Editing a minibinder against the transcriptional regulator ModE

The target was ModE, a transcriptional regulator from Alphaproteobacteria: MARRRTAAISGDPAGEQAGPGLSIRLDPAPGLRIGPGKVRLLEEIGRNGSISAAGRALGMSYRRAWELVEDLNRGLGRPVVETAAGGAGGGGARLTRLGERVIREYRSIEAEAHAAALPRLLALLRPEEDGEPGGA

The starting design was a minibinder of 71 residues: DRDLDAAFDSALWEFFSVLRALSEGEGDDETRYRLRDALARLERIAERFGVDPEEFLRINLGDDDDYEDDD

Predicted starting complex, target first:
């Protein structure tokens, strides 16, 4: 069944978070945006060894996966993914060292931001005087 | 199939790279040569795996792809 033929599917595991969530997008330079979709694609490429397989796992066409990787390549000025270890037409794909760094830095920043945000988000969700029984 | 996916990766990468170059109006003769070469590679791989190349490209081009996480 062709899931996701008409709608983008969340790249973040929304079903895994029961409490407050955080979605970040980084704009490290003009014309370069790194969000959860690009990072999940890189992670899947590293896991599957193939851009085509990674795109299918995420419900996106090869064209879309190509665009996301190429946006990163152009924005960073160096490739984040290379195809086939020699390019001989049988190969697959691998993350470059830069591609691995993009994943690592994004996930580290995301985790730090989430830790900083969580107590504040929980405080916003606490019932106010209107909803609080008995008061403090 | 993983073997099929891996076999197509570099040819598909080159194919879409050439399509972008064409859409940006870059070099006609060299770009047209690259397009013919990428298509020939895709056709050979499709024949090797018994895949209809026209249907394979249709699937990989997608309909309107709405993956939105970069917004």
């Amino acid at each position: 069944m062709a899931r996701r033929r008409t709608a983008a599917i969340s790249g973040d595991p929304a079903g895994e978070q029961a409490g407050p969530g955080l979605s970040i997008r980084l704009d490290p330079a003009p014309g370069l945006r790194i969000g959860p979709g690009k990072v999940r694609l890189l992670e899947e490429i590293g896991r599957n060894g193939s851009i085509s397989a990674a795109g299918r796992a995420l419900g996106m066409s090869y064209r879309r996966a190509w665009e996301l990787v190429e946006d990163l390549n152009r924005g960073l000025g160096r490739p984040v993914v290379e195809t086939a270890a020699g390019g001989a037409g049988g190969g697959g794909a691998r993350l470059t060292r830069l591609g691995e760094r993009v994943i690592r830095e994004y996930r580290s920043i995301e985790a730090e931001a989430h830790a900083a945000a969580l107590p504040r988000l929980l405080a916003l969700l606490r019932p106010e005087e209107d909803g609080e029984p008995g008061g403090a | 199939d993983r073997d099929l996916d891996a076999a197509f990766d570099s040819a598909l990468w080159e194919f879409f790279s050439v399509l972008r170059a064409l859409s940006e109006g870059e070099g006609d003769d060299e770009t047209r040569y690259r397009l013919r070469d990428a298509l020939a590679r895709l056709e050979r791989i499709a024949e090797r795996f018994g895949v209809d190349p026209e249907e394979f490209l249709r699937i990989n081009l997608g309909d309107d792809d709405d993956y939105e996480d970069d917004d």

The site on ModE was mostly helical. It included a polar patch around S50, S52 and R56, a glycine-rich loop around G92, and a more hydrophobic surface formed by I51, Y62, W66 and V69. The binder laid its first helix across these, while its third helix and acidic tail ran past target M60 to R64. All structures and outcomes here were computed predictions, with no experiment to verify them.

Each mutant was made from the best design so far, called the incumbent, and compared with it. Edited positions always belong to the binder.

Carrying D to S at position 9 and F to M at position 16, the first mutant was predicted to bind worse than the starting design. Binder D9 had hydrogen-bonded to target S50 and the backbone of I51 and S52, whereas the shorter, neutral serine only touched target G92. Methionine kept the phenylalanine's target partners, Y62, R63 and W66. The lost aspartate network was thus the likelier cause, though the edits were not separated. Both were dropped.

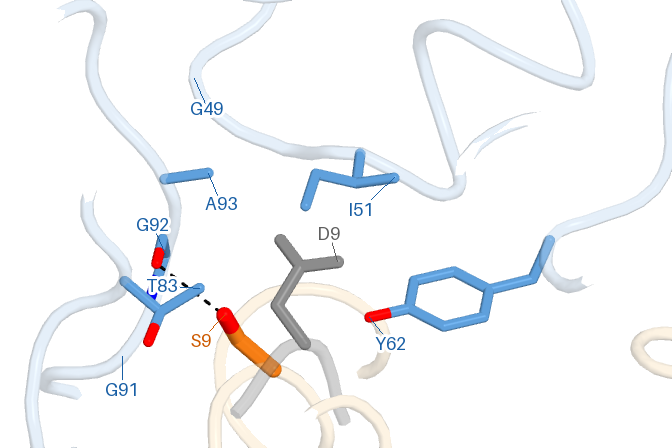
D to S at position 9 near target I51, Y62 and G92, with the old side chain in gray, the new one in orange and target residues in blue. Dashes in these pictures mark polar contacts in a single prediction; some don't hold up in repeat predictions, and the text doesn't count them.

The predicted consequence of R to N at position 20 and Y to R at position 67 was stronger binding. Binder N20 still rested against target W66, but no longer put a positive charge beside target R74. In the tail, R67 gave up the tyrosine's contacts with target G37 and M60, while binder D70 gained a salt bridge to target R64. A better arrangement of charges may have helped, but neither edit could be credited alone. This mutant became the incumbent.

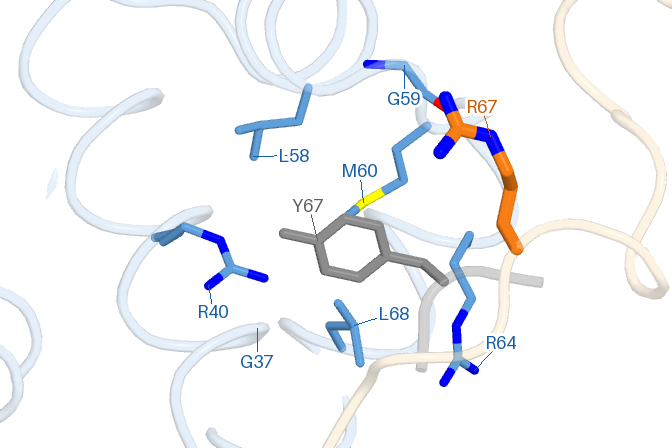
Y to R at position 67, with target G37, M60 and R64.

With W to F at position 13, the modelled interaction suffered. Phenylalanine met the same target residues as tryptophan, I51, W66, V69 and T83, and the backbone hydrogen bond to target Y62 remained. No lost contact explained the result, although the smaller ring may have filled the space less fully. Tryptophan stayed.

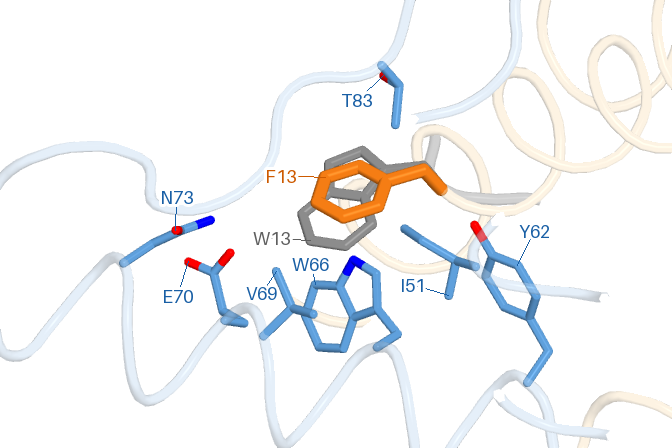
W to F at position 13, with target I51, W66, V69 and T83.

Versus the incumbent, a mutant with L to F at position 12 was predicted to bind worse. Both side chains lay against target Y62 and nothing else, so the contacts gave no clear reason. Perhaps a rigid, bulkier ring fitted beside that tyrosine less comfortably than leucine did. The edit was discarded.

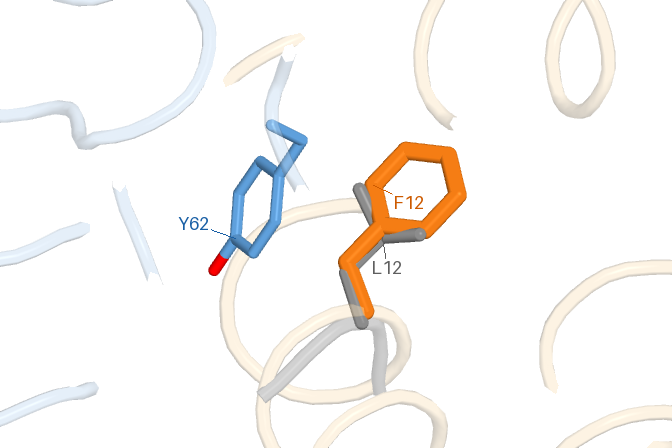
L to F at position 12, beside target Y62.

After W to F at position 13, L to M at position 61 and D to E at position 66, computed affinity stood about level with the incumbent's. Binder F13 kept the tryptophan's partners and added a backbone hydrogen bond to target W66, while position 61 remained marginal. The longer binder E66 reached target S61 with hydrogen bonds and leaned on target R64, which lost its salt bridge to binder D70. Since F13 alone had been unfavorable, the other edits may have offset its cost. None was carried forward.

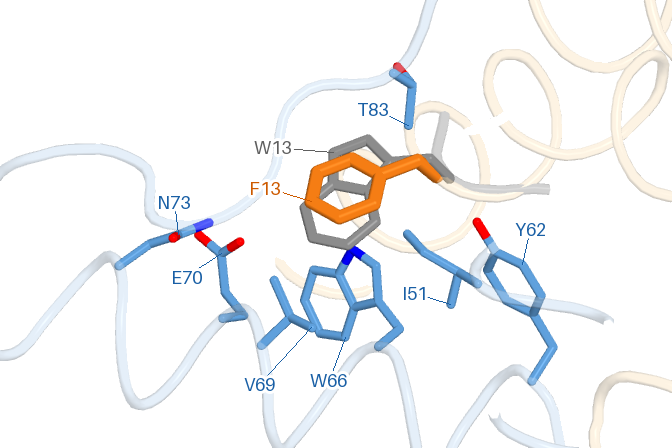
W to F at position 13, with target I51, Y62, W66 and V69.

Carrying D to S at position 71, the binder was essentially unchanged in predicted binding. The terminal aspartate had only grazed the target. Serine made a backbone-to-backbone hydrogen bond with target G35, but the salt bridge from binder D70 to target R64 disappeared, possibly an even trade. The incumbent stayed.

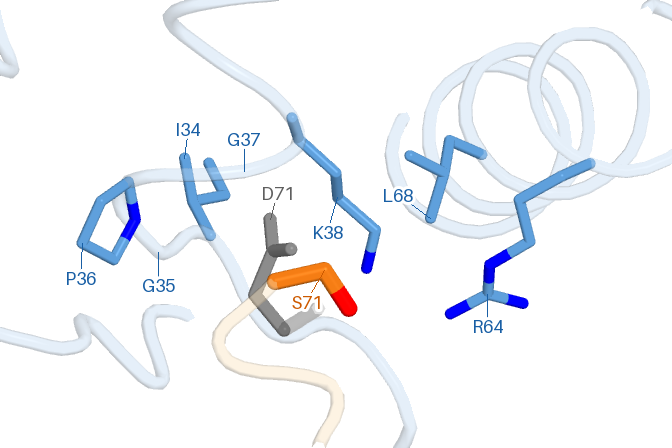
D to S at position 71, with target G35, K38 and R64.

Together, A to R at position 6, N to I at position 60 and R to Y at position 67 strengthened predicted binding. Binder R6 kept the alanine's backbone bond to target G92 and added hydrogen bonds to the backbone of target G49 and G91. Arginine's long side chain carries donors well suited to the exposed carbonyls of glycine loops. Binder I60 lost the asparagine's contacts with target Y62 and R63, while the restored Y67 settled against target M60. The gains at positions 6 and 67 plausibly outweighed that loss, and all three edits passed into the new incumbent.

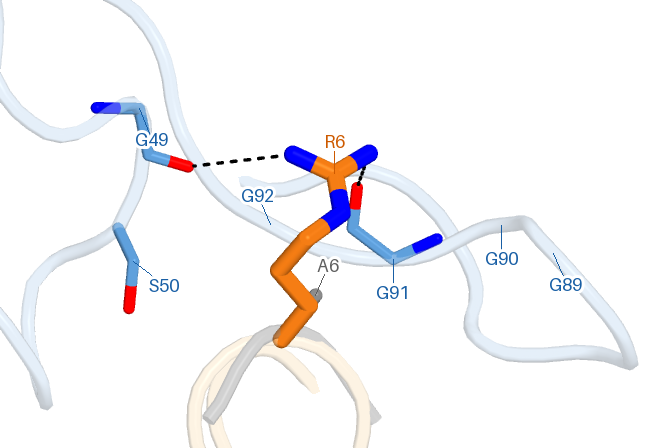
A to R at position 6, with target G49, G91 and G92.

With D to S at position 5, R to Y at position 6 and W to S at position 13, the modelled interaction suffered badly. The mutant could not be placed reliably on the target, so its contacts were unknown. The replaced side chains had supplied a salt bridge to target R56, hydrogen bonds to the glycine loops and broad hydrophobic packing. Removing them together probably left the helix too little to hold on with. The incumbent was kept.

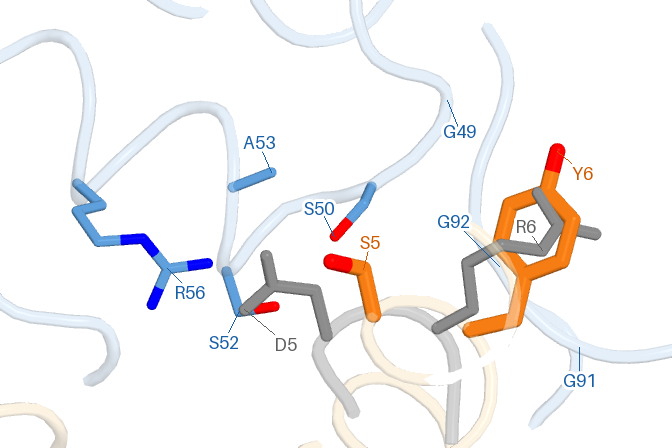
R to Y at position 6 and D to S at position 5, with target G49, S52, R56 and G92.

Against the incumbent, L to F at position 12 combined with N to R at position 20 was predicted to bind far worse. Binder F12 still touched target Y62, and R20 again sat near the like-charged target R74. Elsewhere, binder S17 lost a hydrogen bond to target W66, and binder Y67 left target M60. F12 had already been costly alone, and the arginine's share was uncertain. Neither edit was retained.

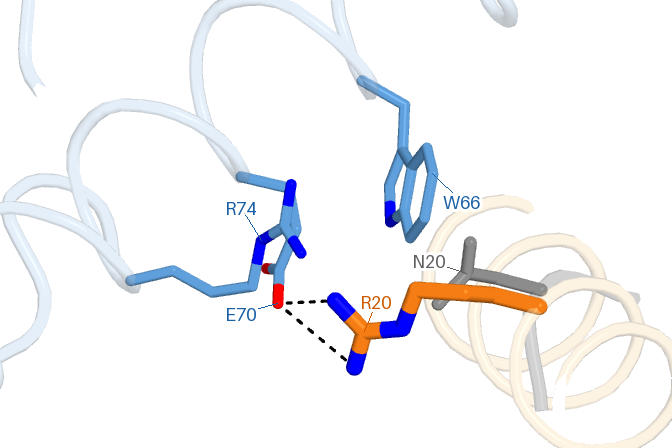
N to R at position 20, with target W66, E70 and R74.

Expected affinity after D to M at position 5 fell far below the incumbent's. The aspartate had hydrogen-bonded to target S52, nestled against S52 and A53, and formed a salt bridge with R56. Methionine kept only the packing against S52, and a new hydrogen bond from binder D9 to that serine did not compensate. This lone edit suggested that the patch needed a charged, hydrogen-bonding partner. Aspartate stayed.

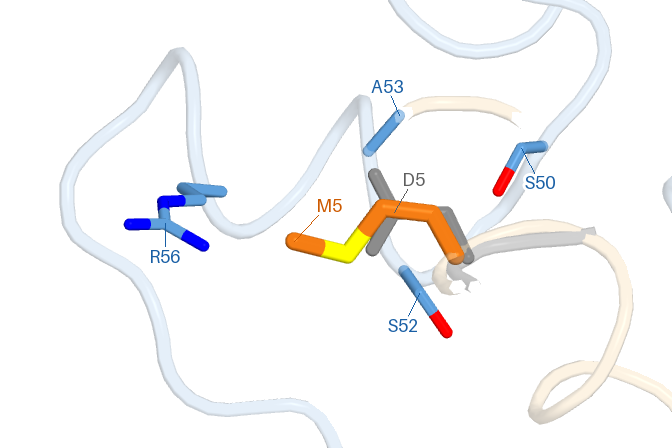
D to M at position 5, with target S52, A53 and R56.

Carrying D to L at position 5, Y to R at position 67 and D to S at position 71, the binder was severely impaired in predicted binding. Neither L5 nor R67 held a steady contact. Binder S71 hydrogen-bonded to target R64, but lacked the salt bridge to target R25 that D71 made in this incumbent. The whole binder shifted, and its R6 and D9 lost backbone bonds to target G92 and Y62, respectively. Losing D5 was probably a large part of the damage. The mutant was set aside.

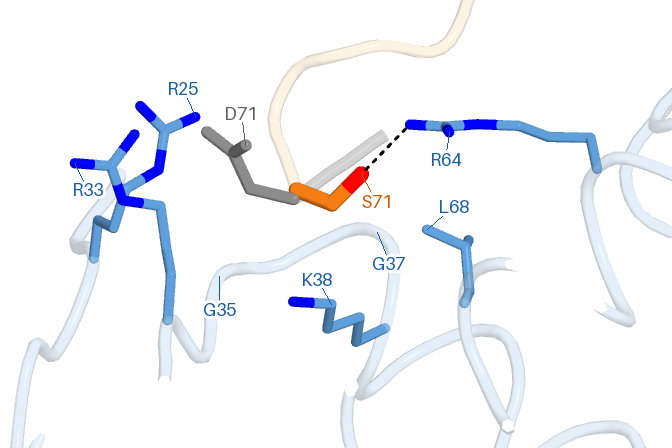
D to S at position 71, with target R25, G35 and R64.

The computed consequence of W to H at position 13 and Y to L at position 67 was much weaker binding. Histidine, smaller and more polar than tryptophan, still met target W66 and T83 but no longer reached the hydrophobic I51 and V69. Binder L67 touched target R3 instead of M60, and binder R6 came away from target G92. An underfilled hydrophobic surface was a reasonable explanation, though the tail edit may have contributed. Both edits were rejected.

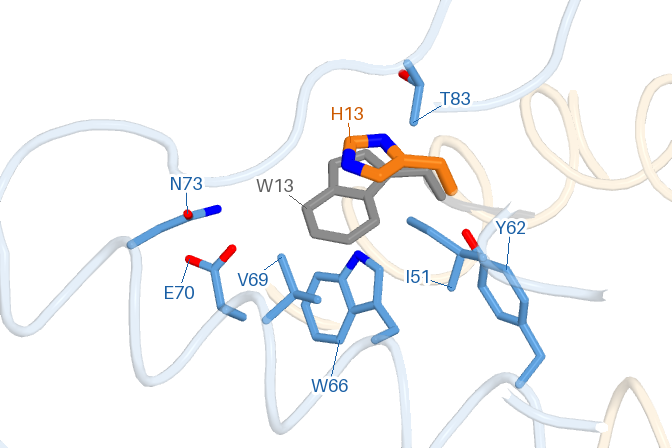
W to H at position 13, with target I51, W66, V69 and T83.

With D to S at position 1, N to R at position 20 and D to A at position 70, the modelled interaction was largely unaffected. Position 1 had little contact either way. Binder A70 gave up the salt bridge to target R64, and binder R20 returned to the neighborhood of target R74. Unless the serine masked a loss, neither that bridge nor that repulsion mattered much here. The incumbent remained.

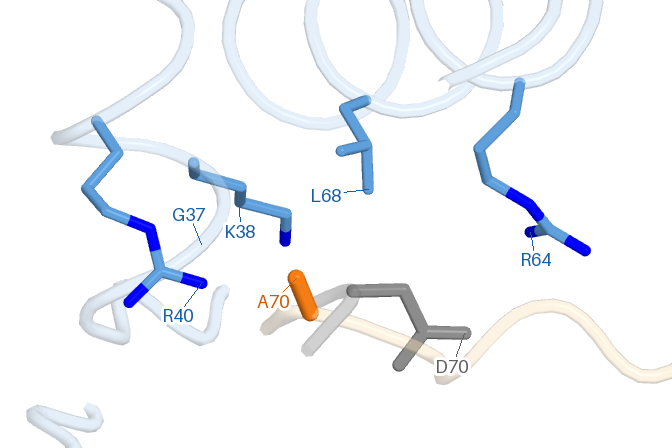
D to A at position 70, with target K38, R64 and L68.

Versus the incumbent, a mutant with D to N at position 5, L to F at position 12 and E to D at position 68 was predicted to bind far worse. Asparagine, close to aspartate in shape but uncharged, stayed against target S52 and A53 yet lost both the hydrogen bond to S52 and the salt bridge to R56. Position 68 made no lasting contact before or after, while binder D71 lost its bridge to target R25. The result fitted a need for charge at position 5, with F12 probably adding its own cost. Nothing was kept.

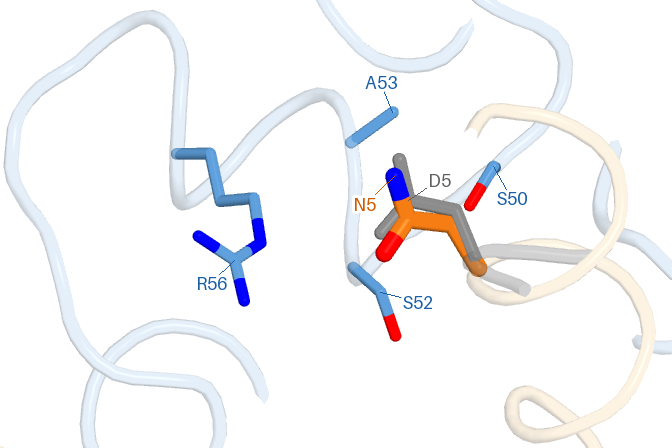
D to N at position 5, with target S52, A53 and R56.

After D to S at position 5, S to H at position 10 and F to V at position 16, computed affinity stood far below the incumbent's. Binder S5 offered target R56 a hydrogen bond in place of a salt bridge, and the smaller V16 lost touch with target R63. Binder H10 gained a hydrogen bond to target T83 and packing against A84 and A85. Those additions apparently could not make up for the losses, and the mutant was dropped.

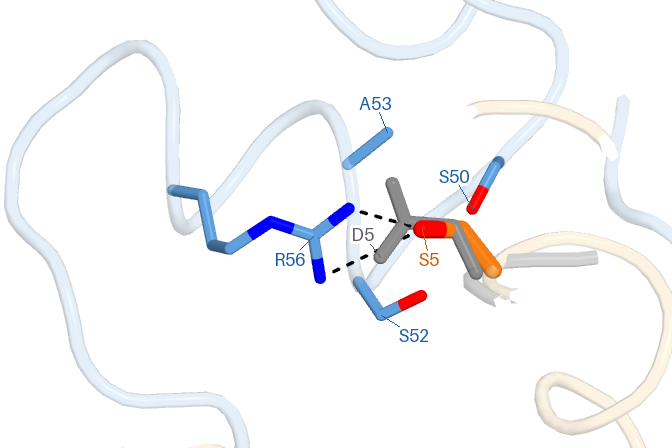
D to S at position 5, with target S52, A53 and R56.

Carrying R to L at position 2, the binder improved on the incumbent in predicted binding. Arginine had made no stable contact, and leucine only brushed target N48, S50 and A53, so the contacts explained little. Removing a positive charge may have suited the start of the helix, or an approach to an arginine-rich target. This mutant became the incumbent.

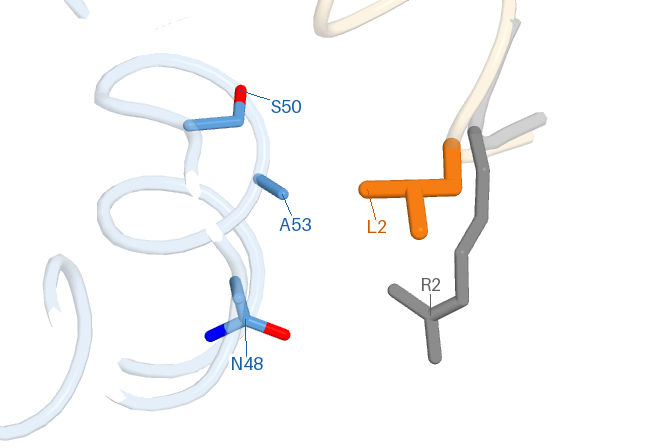
R to L at position 2, with target N48, S50 and A53.

In this new background, the predicted consequence of L to F at position 12 was weakened binding. Target Y62 was again the only partner of either side chain. The repeat supported a preference for leucine's shape that the contacts alone did not reveal, and L12 stayed.

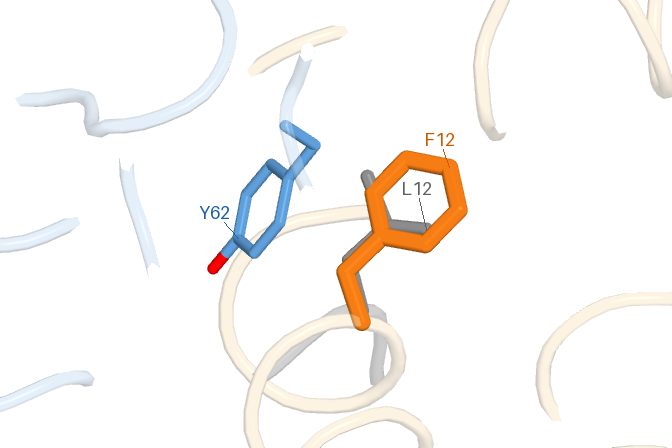
L to F at position 12, next to target Y62.

With D to E at position 66, the modelled interaction was about the same. The aspartate had no regular partner, and glutamate only skimmed target M1 and G59, without the hydrogen bonds to target S61 seen in the earlier combination. Lengthening this loosely placed acid seemed to matter little, and the edit was not adopted.

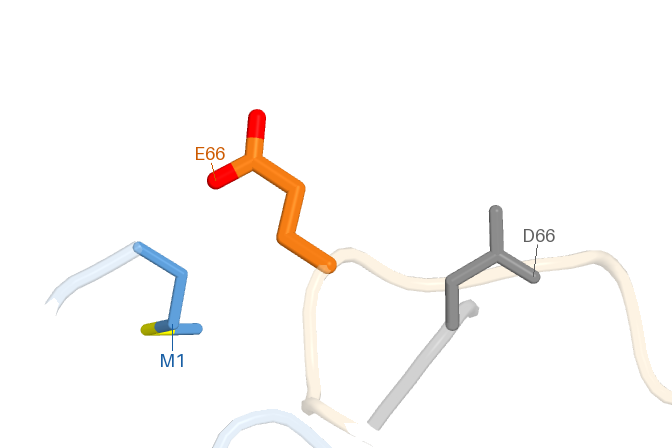
D to E at position 66 near target M1, with the old binder laid onto the new pose.

The best design overall was the mutant that introduced leucine at position 2: DLDLDRAFDSALWEFFSVLNALSEGEGDDETRYRLRDALARLERIAERFGVDPEEFLRIILGDDDDYEDDD

It differed from the start by R to L at position 2, A to R at position 6, R to N at position 20 and N to I at position 60, with position 67 having returned to tyrosine. It was predicted to bind far better than the starting design, and its interface was modelled with confidence.

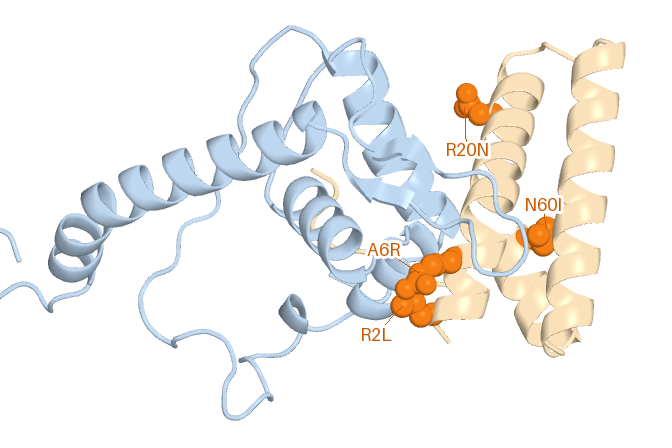
The whole final complex, with the target in pale blue, the binder in pale orange and the side chains that differ from the start as orange spheres.

The predictions favored a binder whose first helix carried the interface, with acids facing the polar patch and large hydrophobic groups beside them. Aspartate at position 5, paired with target S52 and R56, was the clearest preference, since every mutant lacking it fared far worse. Aspartate at position 9 appeared to suit target S50 to S52, although it was never changed alone. Tryptophan at position 13 covered target I51, W66, V69 and T83, leucine at position 12 suited target Y62, and phenylalanine at position 16 spanned target Y62, R63 and W66, though its replacements also came only in combinations.

Around that core, the predictions favored leucine over arginine at position 2. With less certainty, they favored arginine at position 6 by the target's glycine loop and a neutral asparagine at position 20 by target W66. The tail tolerated several edits, and its salt bridges were a poor guide to the outcome. The changes to avoid were removing the negative charge at position 5, putting phenylalanine at position 12, and making position 13 smaller or more polar.